Side-chain edits in an antibody Fv modelled against MATA-HMG

The target was MATA-HMG, a protein or protein domain from the fungus Rhizophagus. The site covered by the antibody was mostly helical and rich in arginine and lysine. All structures and outcomes described here were computed, and remain plausible predictions that no measurement has checked.

Target sequence: MSIVQEVEMLRQEIANGPPLFPPPNDNAEELSKQFKRKNTRSKKLVNCRMLVCYFIRNQTQQTYRKYVINKVAGELWRTTTRNNKLAYKNLCNQINSIINQ

Starting Fv: VH: QVQLQQSGPRLVRPSQTLSLTCAISGDSITTDNKLWSWIRQSPSRGLEWLGRTEYYGFFLNDYAVSVKSRITVNPDTSRNQFTLQLNSVTPEDTALYYCAREYLDSDIDAIDYWGQGTLVTVSS VL: QSALTQPASVSGSPGQSITISCTGTSSDAGNGDTVSWYQQHPDKAPKVLLYDVDKRPSGVSSRFSGSKSGNTASLTISGLQAEDQADYHCSSFVLGVGYVFGGGTKLTVL

The two are predicted to dock like this:
Amino acid sequence: MSIVQEVEMLRQEIANGPPLFPPPNDNAEELSKQFKRKNTRSKKLVNCRMLVCYFIRNQTQQTYRKYVINKVAGELWRTTTRNNKLAYKNLCNQINSIINQ
Amino acid sequence: QVQLQQSGPRLVRPSQTLSLTCAISGDSITTDNKLWSWIRQSPSRGLEWLGRTEYYGFFLNDYAVSVKSRITVNPDTSRNQFTLQLNSVTPEDTALYYCAREYLDSDIDAIDYWGQGTLVTVSS
Amino acid sequence: QSALTQPASVSGSPGQSITISCTGTSSDAGNGDTVSWYQQHPDKAPKVLLYDVDKRPSGVSSRFSGSKSGNTASLTISGLQAEDQADYHCSSFVLGVGYVFGGGTKLTVL
């Protein structure tokens, strides 16, 4: 399957699946466990792209390549509303506060 | 500071391929959160986004439906540049062509740097 | 034909405020909260003024502001100055399509 075809397949699965905006799970404590690092000498933040990608992987039936997921996540971010972006940013801040304690 | 410098022929005959190059300085074509685009402008259609390339460990391209069958955007990491190829041109493809950078992170979504523009005339 | 509709021209006097509209359709135009605005002086490339309806990049004067109501986004220029005379373009990103631009508005400073 070509990458172009895989991107289109992912777009269709998302369009037909549960919404990704607002965030489908807002439990920062639970989500922080998915992003926790074992060797934490540098403090690297979870960003909104990473969180959108996580929800895409978690909610799709088919397995998609990382590049495909990242591309579609970027597209969805560009097309969602200010309120949805704010919800994701607030969730990312809560997750980062927990991880970097 | 980021600069986009365009080059390429300004006159192209109908049915030939239009080819333009955009050289990037002050940034890398493989930088995260950056997409590298071609946009054209004509009096009849205004600004028209044509397509872009983006790096995800290799390059992925998106093209506008109106030109999708004729367009190719070719990144070149060794020269830090990207080219536009538009096949089978007609006089309708006469326009001022810009390369541009799209910058996208969680806070910003903008076309924040533009090349100087190249007026390409398609004429016999 | 543009899916984003702008007036062809607007005019104002120095010191006044002017507003330029950008209207999309609810069905196809990608006219949500992703509207951006670009300023283009004669013989120059466009320059970003606003993104995400009302956010200003660093270095853009606070005289430029944006708003949105329903399917219509607006760019407001307060304290109009001679150097504001330019073309102004709105744009939106549409999933599966790319960027869509309005037809542009010529601002004349009288």
């Amino acid at each position: 399957m070509s990458i172009v075809q895989e991107v289109e397949m992912l777009r269709q699965e998302i369009a037909n699946g549960p919404p990704l905006f607002p965030p489908p799970n807002d439990n920062a404590e639970e989500l922080s466990k998915q992003f926790k690092r074992k060797n934490t000498r540098s403090k690297k933040l979870v960003n909104c792209r990473m969180l959108v990608c996580y929800f895409i992987r978690n909610q799709t039936q088919q397995t998609y390549r990382k590049y495909v997921i990242n591309k579609v996540a970027g597209e969805l971010w560009r097309t969602t509303t200010r309120n949805n972006k704010l919800a994701y940013k607030n969730l990312c801040n809560q997750i980062n506060s927990i991880i970097n304690q | 500071q980021v600069q986009l410098q365009q080059s390429g022929p300004r006159l192209v005959r109908p049915s030939q391929t239009l080819s333009l190059t955009c050289a990037i300085s002050g940034d890398s074509i493989t930088t995260d959160n950056k997409l590298w685009s071609w946009i054209r402008q004509s009096p009849s259609r205004g600004l028209e986004w044509l397509g872009r390339t983006e790096y995800y460990g290799f390059f992925l391209n998106d093209y506008a439906v109106s030109v999708k069958s004729r367009i190719t955007v070719n990144p070149d990491t060794s020269r830090n540049q990207f080219t536009l190829q538009l096949n089978s041109v007609t006089p309708e493809d006469t326009a001022l062509y810009y390369c541009a950078r799209e910058y996208l992170d969680s806070d910003i979504d903008a076309i924040d740097y533009w090349g100087q523009g190249t007026l390409v005339t398609v004429s016999s | 034909q543009s899916a984003l509709t702008q007036p062809a021209s607007v005019s104002g006097s120095p010191g006044q405020s002017i507003t330029i509209s950008c209207t999309g359709t609810s069905s196809d135009a990608g006219n949500g909260d992703t509207v951006s605005w670009y300023q283009q002086h004669p013989d120059k490339a466009p320059k970003v003024l606003l993104y995400d309806v009302d956010k200003r990049p660093s270095g853009v004067s606070s005289r430029f502001s944006g708003s949105k109501s329903g399917n219509t986004a607006s760019l407001t220029i307060s304290g109009l100055q001679a150097e504001d005379q330019a073309d102004y373009h709105c744009s939106s990103f549409v999933l599966g399509v790319g960027y869509v631009f309005g037809g542009g508005t010529k601002l004349t400073v009288l």

Residues were numbered sequentially along each chain, not by an antibody convention. Each variant carried one edit and was compared with the parent, meaning the best design up to that point.

The first variant carried heavy-chain Asp109→Gly in CDR-H3, where the aspartate lay against target Arg78 and formed a salt bridge with it. Relative to the parent, the edit made the predicted interaction far weaker. No reliable bound structure emerged, but the lost charge pair and a more flexible loop were plausible causes.

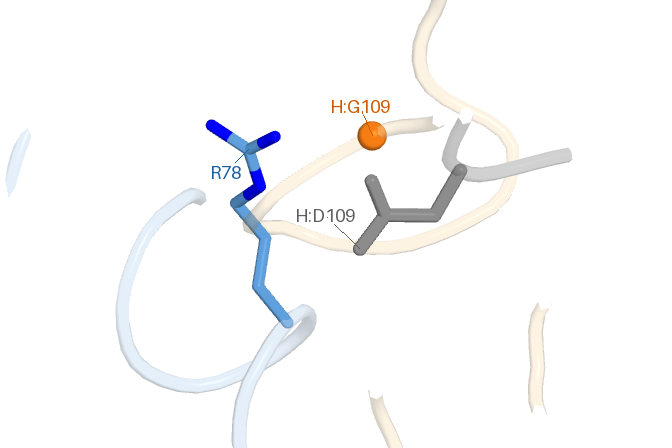
Heavy-chain Asp109→Gly is laid onto the parent's pose beside target Arg78, with the old side chain gray, the new residue orange and the target blue. Only one of the repeated predictions is pictured each time, with dashes for its possible hydrogen bonds; a bond that most other predictions lack is treated as absent in the text.

Light-chain Asp54→Gln, in CDR-L2, replaced a residue salt-bridged to target Arg82. The outcome for modelled engagement was essentially no change, and the parent was kept. Glutamine only grazed Arg82, suggesting that this bridge had contributed little.

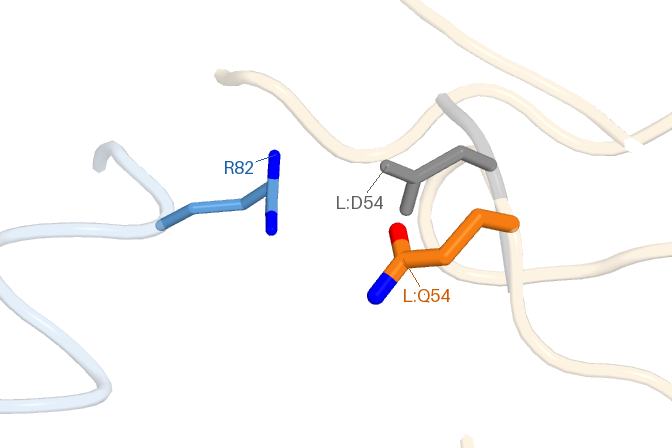
Light-chain Asp54→Gln is shown with target Arg82.

Light-chain Tyr99→Glu, in CDR-L3, removed a tyrosine that rested on target Arg78 and hydrogen-bonded to it. Computed against the parent, the result was about flat for binding, and tyrosine stayed. Glutamate formed a salt bridge with Arg78, amid shifts in contacts elsewhere, so one way of holding the arginine may have substituted for another.

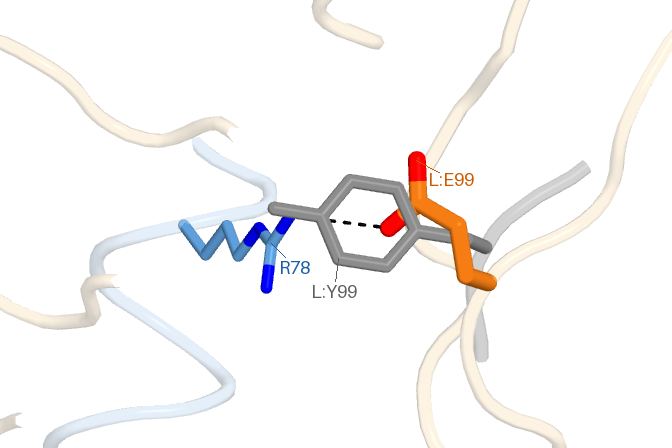
Light-chain Tyr99→Glu is shown with target Arg78.

Light-chain Gly96→Tyr added a side chain at a CDR-L3 position that had no consistent contact with the target. In this variant the predicted hold was far stronger, and it became the parent. The ring packed against target Arg11 and Glu75. Long charged side chains offer nonpolar stems as well as charged tips, and tyrosine probably covered surface that glycine could not reach.

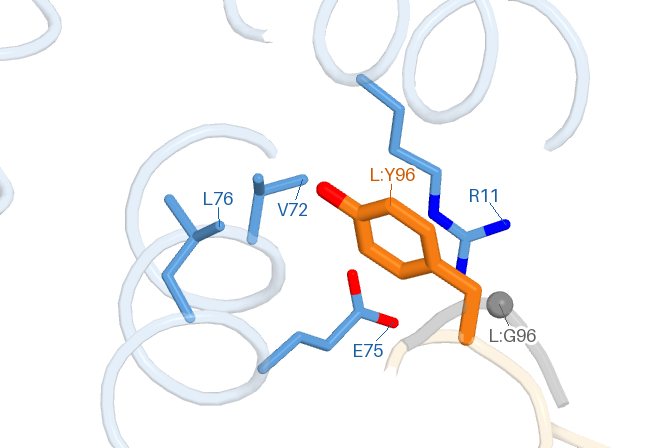
Light-chain Gly96→Tyr is shown with target Arg11, Val72, Glu75 and Leu76.

Heavy-chain Tyr56→Arg, in CDR-H2, replaced a ring nestled against target Tyr67, Asn70 and Lys71. With this edit, predicted binding went down. Arginine hydrogen-bonded to Asn70, but gave up the packing and brought a positive charge near target Arg49. These costs apparently outweighed both that bond and a new backbone hydrogen bond between light-chain Gly32 and target Thr79.

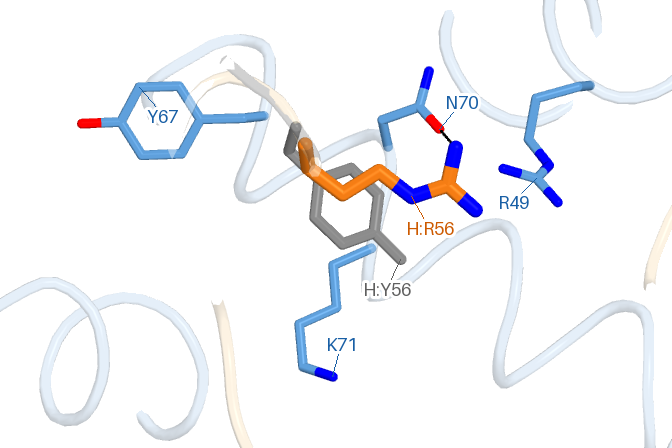
Heavy-chain Tyr56→Arg is shown with target Arg49, Tyr67, Asn70 and Lys71.

Light-chain Leu95→Ser changed a CDR-L3 residue that sat against target Glu75, Leu76 and Thr79. In brief, the prediction was far worse. The complex could not be modelled with confidence, leaving serine's contacts unknown, but a small polar group was unlikely to replace leucine's nonpolar bulk on this helix.

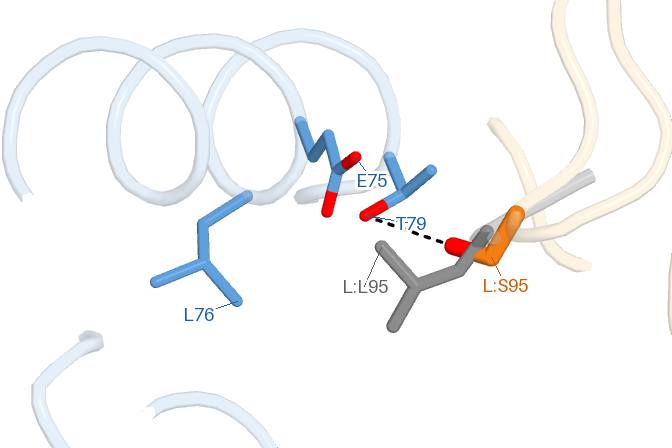
Light-chain Leu95→Ser is shown with target Glu75, Leu76 and Thr79.

Light-chain Tyr96→Asp exchanged the ring lying on target Arg11 and Glu75 for a short acid. The edit made the modelled interaction weaker than the parent's. Aspartate scarcely reached Arg11, and light-chain Asp33 and Asp52 lost hydrogen bonds to target Arg82. Taken with glycine, this suggested that position 96 depended more on bulk than on a charge complementary to Arg11.

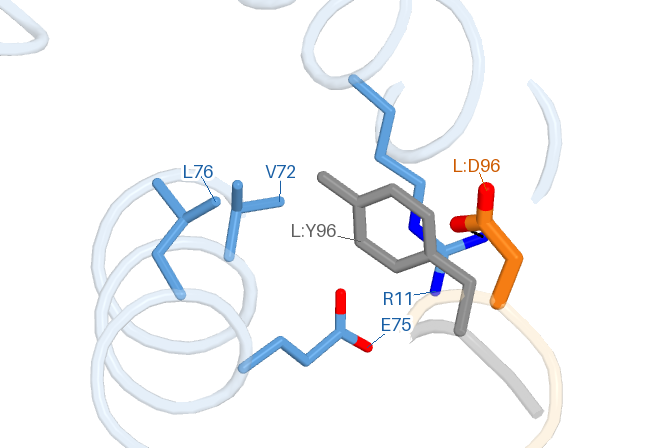
Light-chain Tyr96→Asp is shown with target Arg11, Val72, Glu75 and Leu76.

Heavy-chain Arg52→Tyr, in CDR-H2, replaced a positive side chain lying near the like charge of target Arg78. The outcome for predicted engagement was a loss. Tyrosine hardly met Arg78, and its neighbours shifted: heavy-chain Tyr56 lost its packing with target Tyr67 and Lys71, and heavy-chain Phe58 with target Ile3. New contacts from heavy-chain Glu54 and Leu60 apparently did not compensate. Arg52 may have helped position the loop despite its charge.

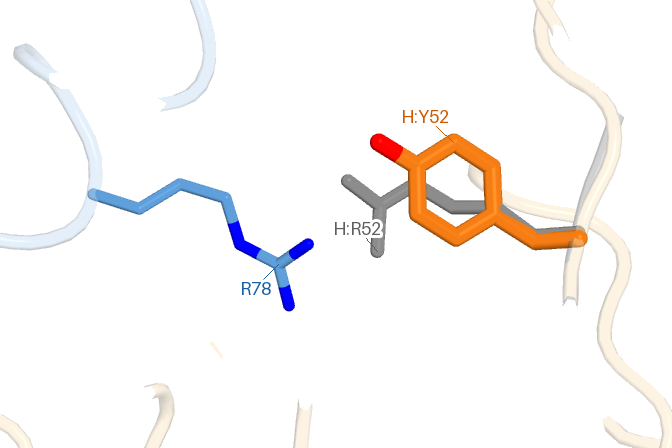
Heavy-chain Arg52→Tyr is shown with target Arg78, with the parent laid onto the variant's pose.

Light-chain Phe93→Tyr added a hydroxyl to a CDR-L3 ring in contact with target Arg78 and Thr79. The computed result was positive for binding, and this variant, which retained light-chain Tyr96, became the parent. Tyrosine touched the same residues as phenylalanine, so the contacts did not explain the gain.

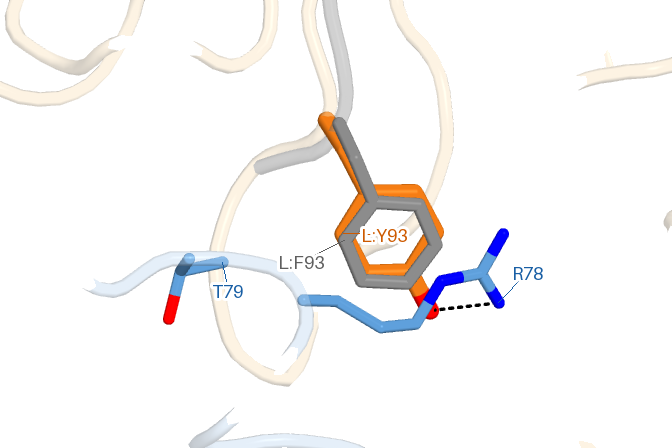
Light-chain Phe93→Tyr is shown with target Arg78 and Thr79.

Heavy-chain Glu102→Asp shortened a CDR-H3 side chain salt-bridged to target Arg78. In this variant the modelled hold was far weaker. The bridge survived and heavy-chain Asn33 gained a hydrogen bond to target Arg49, but the backbone of heavy-chain Ser106 lost its bond to target Trp77. Reaching Arg78 with a shorter acid may have displaced the loop, although the contacts hardly accounted for so large a loss.

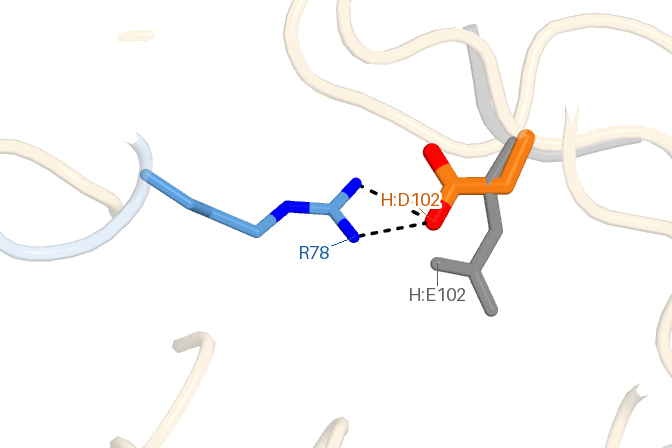
Heavy-chain Glu102→Asp is shown with target Arg78.

Light-chain Asp33→Asn, in CDR-L1, neutralised a residue that met target Arg82 through packing, a salt bridge and a hydrogen bond to its backbone. Predicted binding stayed about where it was, and the parent was retained. Asparagine merely brushed target Thr81. As at light-chain position 54, an individual charge pair with Arg82 seemed dispensable.

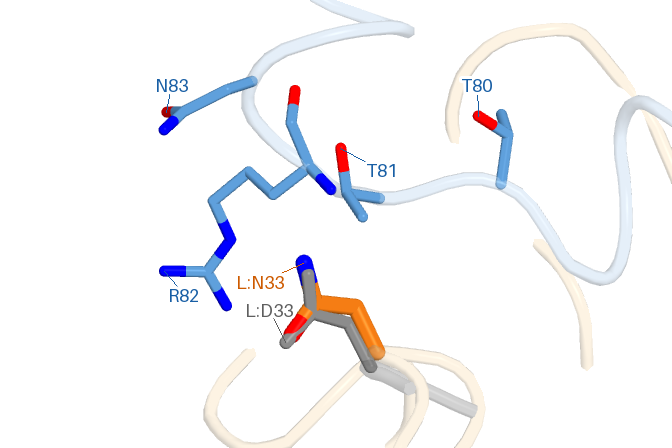
Light-chain Asp33→Asn is shown with target Thr80, Thr81, Arg82 and Asn83.

Heavy-chain Asp107→Gln, in CDR-H3, replaced the salt-bridge partner of target Lys89. In a word, the prediction was worse. Glutamine made a hydrogen bond to Lys89 instead, and the backbone bond from heavy-chain Ser106 to target Trp77 disappeared. The charge pair had probably helped to seat this stretch of the loop.

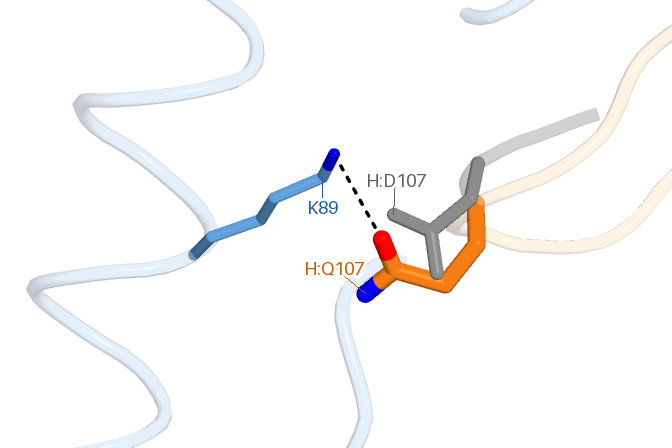
Heavy-chain Asp107→Gln is shown with target Lys89.

Heavy-chain Tyr56→Asn put a small amide in place of the ring against target Tyr67, Asn70 and Lys71. The predicted interaction was neither clearly stronger nor weaker, so tyrosine remained. Asparagine kept the packing with Tyr67 and Asn70 and hydrogen-bonded to the latter, while heavy-chain Glu54 gained a salt bridge to target Lys71. Set beside the arginine variant, this implied that a neutral, well-fitting side chain could suffice without a ring.

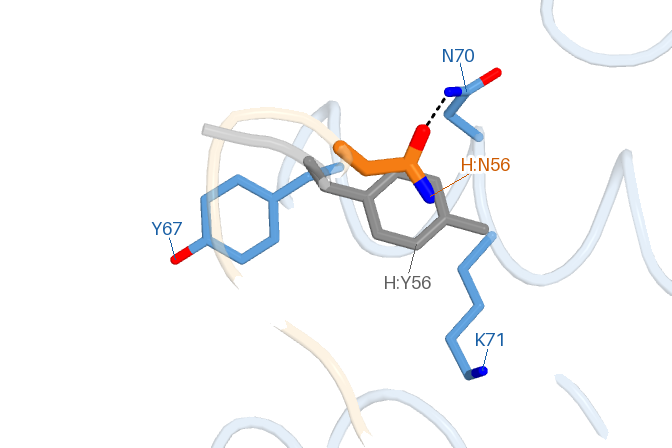
Heavy-chain Tyr56→Asn is shown with target Tyr67, Asn70 and Lys71.

Heavy-chain Asp105→Leu altered a CDR-H3 residue in only glancing contact with target Trp77. The outcome for modelled engagement was a loss. Leucine found no lasting contact, and light-chain Lys55 now lay near target Arg82 instead of Lys89. Direct contacts gave no clear explanation, though the aspartate may have supported the loop's shape or its attraction to a basic surface.

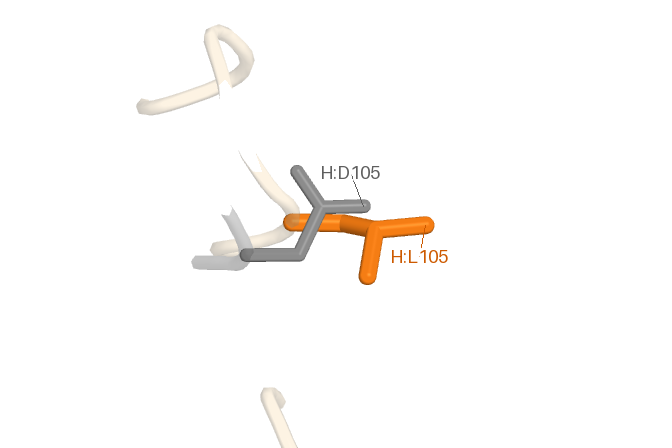
Heavy-chain Asp105→Leu is shown with no target residue near enough to be drawn.

Heavy-chain Ser106→Asp changed a CDR-H3 residue whose backbone hydrogen-bonded to target Trp77. With this edit, predicted binding went up, and the variant became the parent. Asp106 kept that bond and made another from its backbone to target Lys89. It also packed against target Cys48 and hydrogen-bonded to the cysteine's backbone. Cys48 lay near the start of a helix, where exposed backbone amides suit a carboxylate, which may explain the gain.

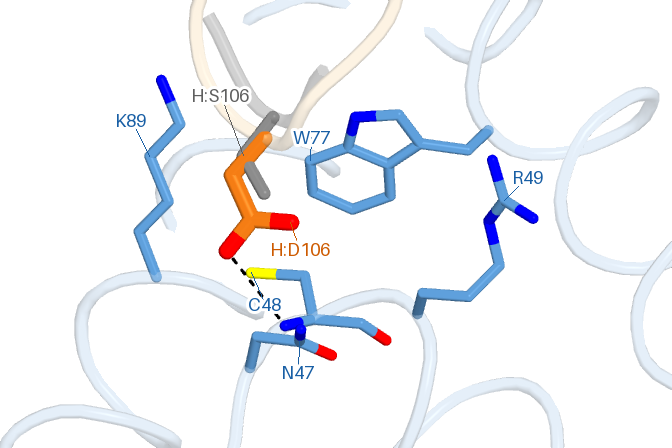
Heavy-chain Ser106→Asp is shown with target Asn47, Cys48, Arg49, Trp77 and Lys89.

The best design of the series thus combined light-chain Gly96→Tyr and Phe93→Tyr with heavy-chain Ser106→Asp. It ranked far above the starting Fv in predicted binding, and its interface was modelled with confidence.

Final Fv: VH: QVQLQQSGPRLVRPSQTLSLTCAISGDSITTDNKLWSWIRQSPSRGLEWLGRTEYYGFFLNDYAVSVKSRITVNPDTSRNQFTLQLNSVTPEDTALYYCAREYLDDDIDAIDYWGQGTLVTVSS VL: QSALTQPASVSGSPGQSITISCTGTSSDAGNGDTVSWYQQHPDKAPKVLLYDVDKRPSGVSSRFSGSKSGNTASLTISGLQAEDQADYHCSSYVLYVGYVFGGGTKLTVL

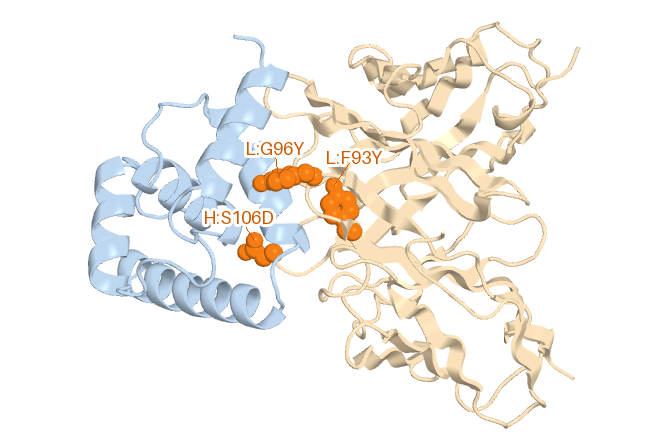
The final complex is shown with the target pale blue, the Fv pale orange and the side chains that differ from the start as orange spheres.

Overall, the predictions favoured an acidic CDR-H3 against this basic site. Heavy-chain Glu102 and Asp109 paired with target Arg78, heavy-chain Asp107 with target Lys89, and heavy-chain Asp106 with the backbone of target Cys48. In CDR-L3 they favoured bulk, with light-chain Tyr93, Leu95 and Tyr96 covering the target helix from Glu75 to Thr79 and reaching target Arg11. Heavy-chain position 56 suited a neutral residue, tyrosine or asparagine, against target Tyr67 and Asn70. Light-chain positions 33, 54 and 99 each tolerated the one replacement tried.

The predictions argued against shortening heavy-chain Glu102, removing the acids at heavy-chain positions 105, 107 or 109, and placing small residues at light-chain positions 95 or 96. They also disfavoured arginine at heavy-chain position 56, yet preferred it to tyrosine at heavy-chain position 52. The favoured binder therefore matched the target's charge where side-chain length, packing and loop position allowed.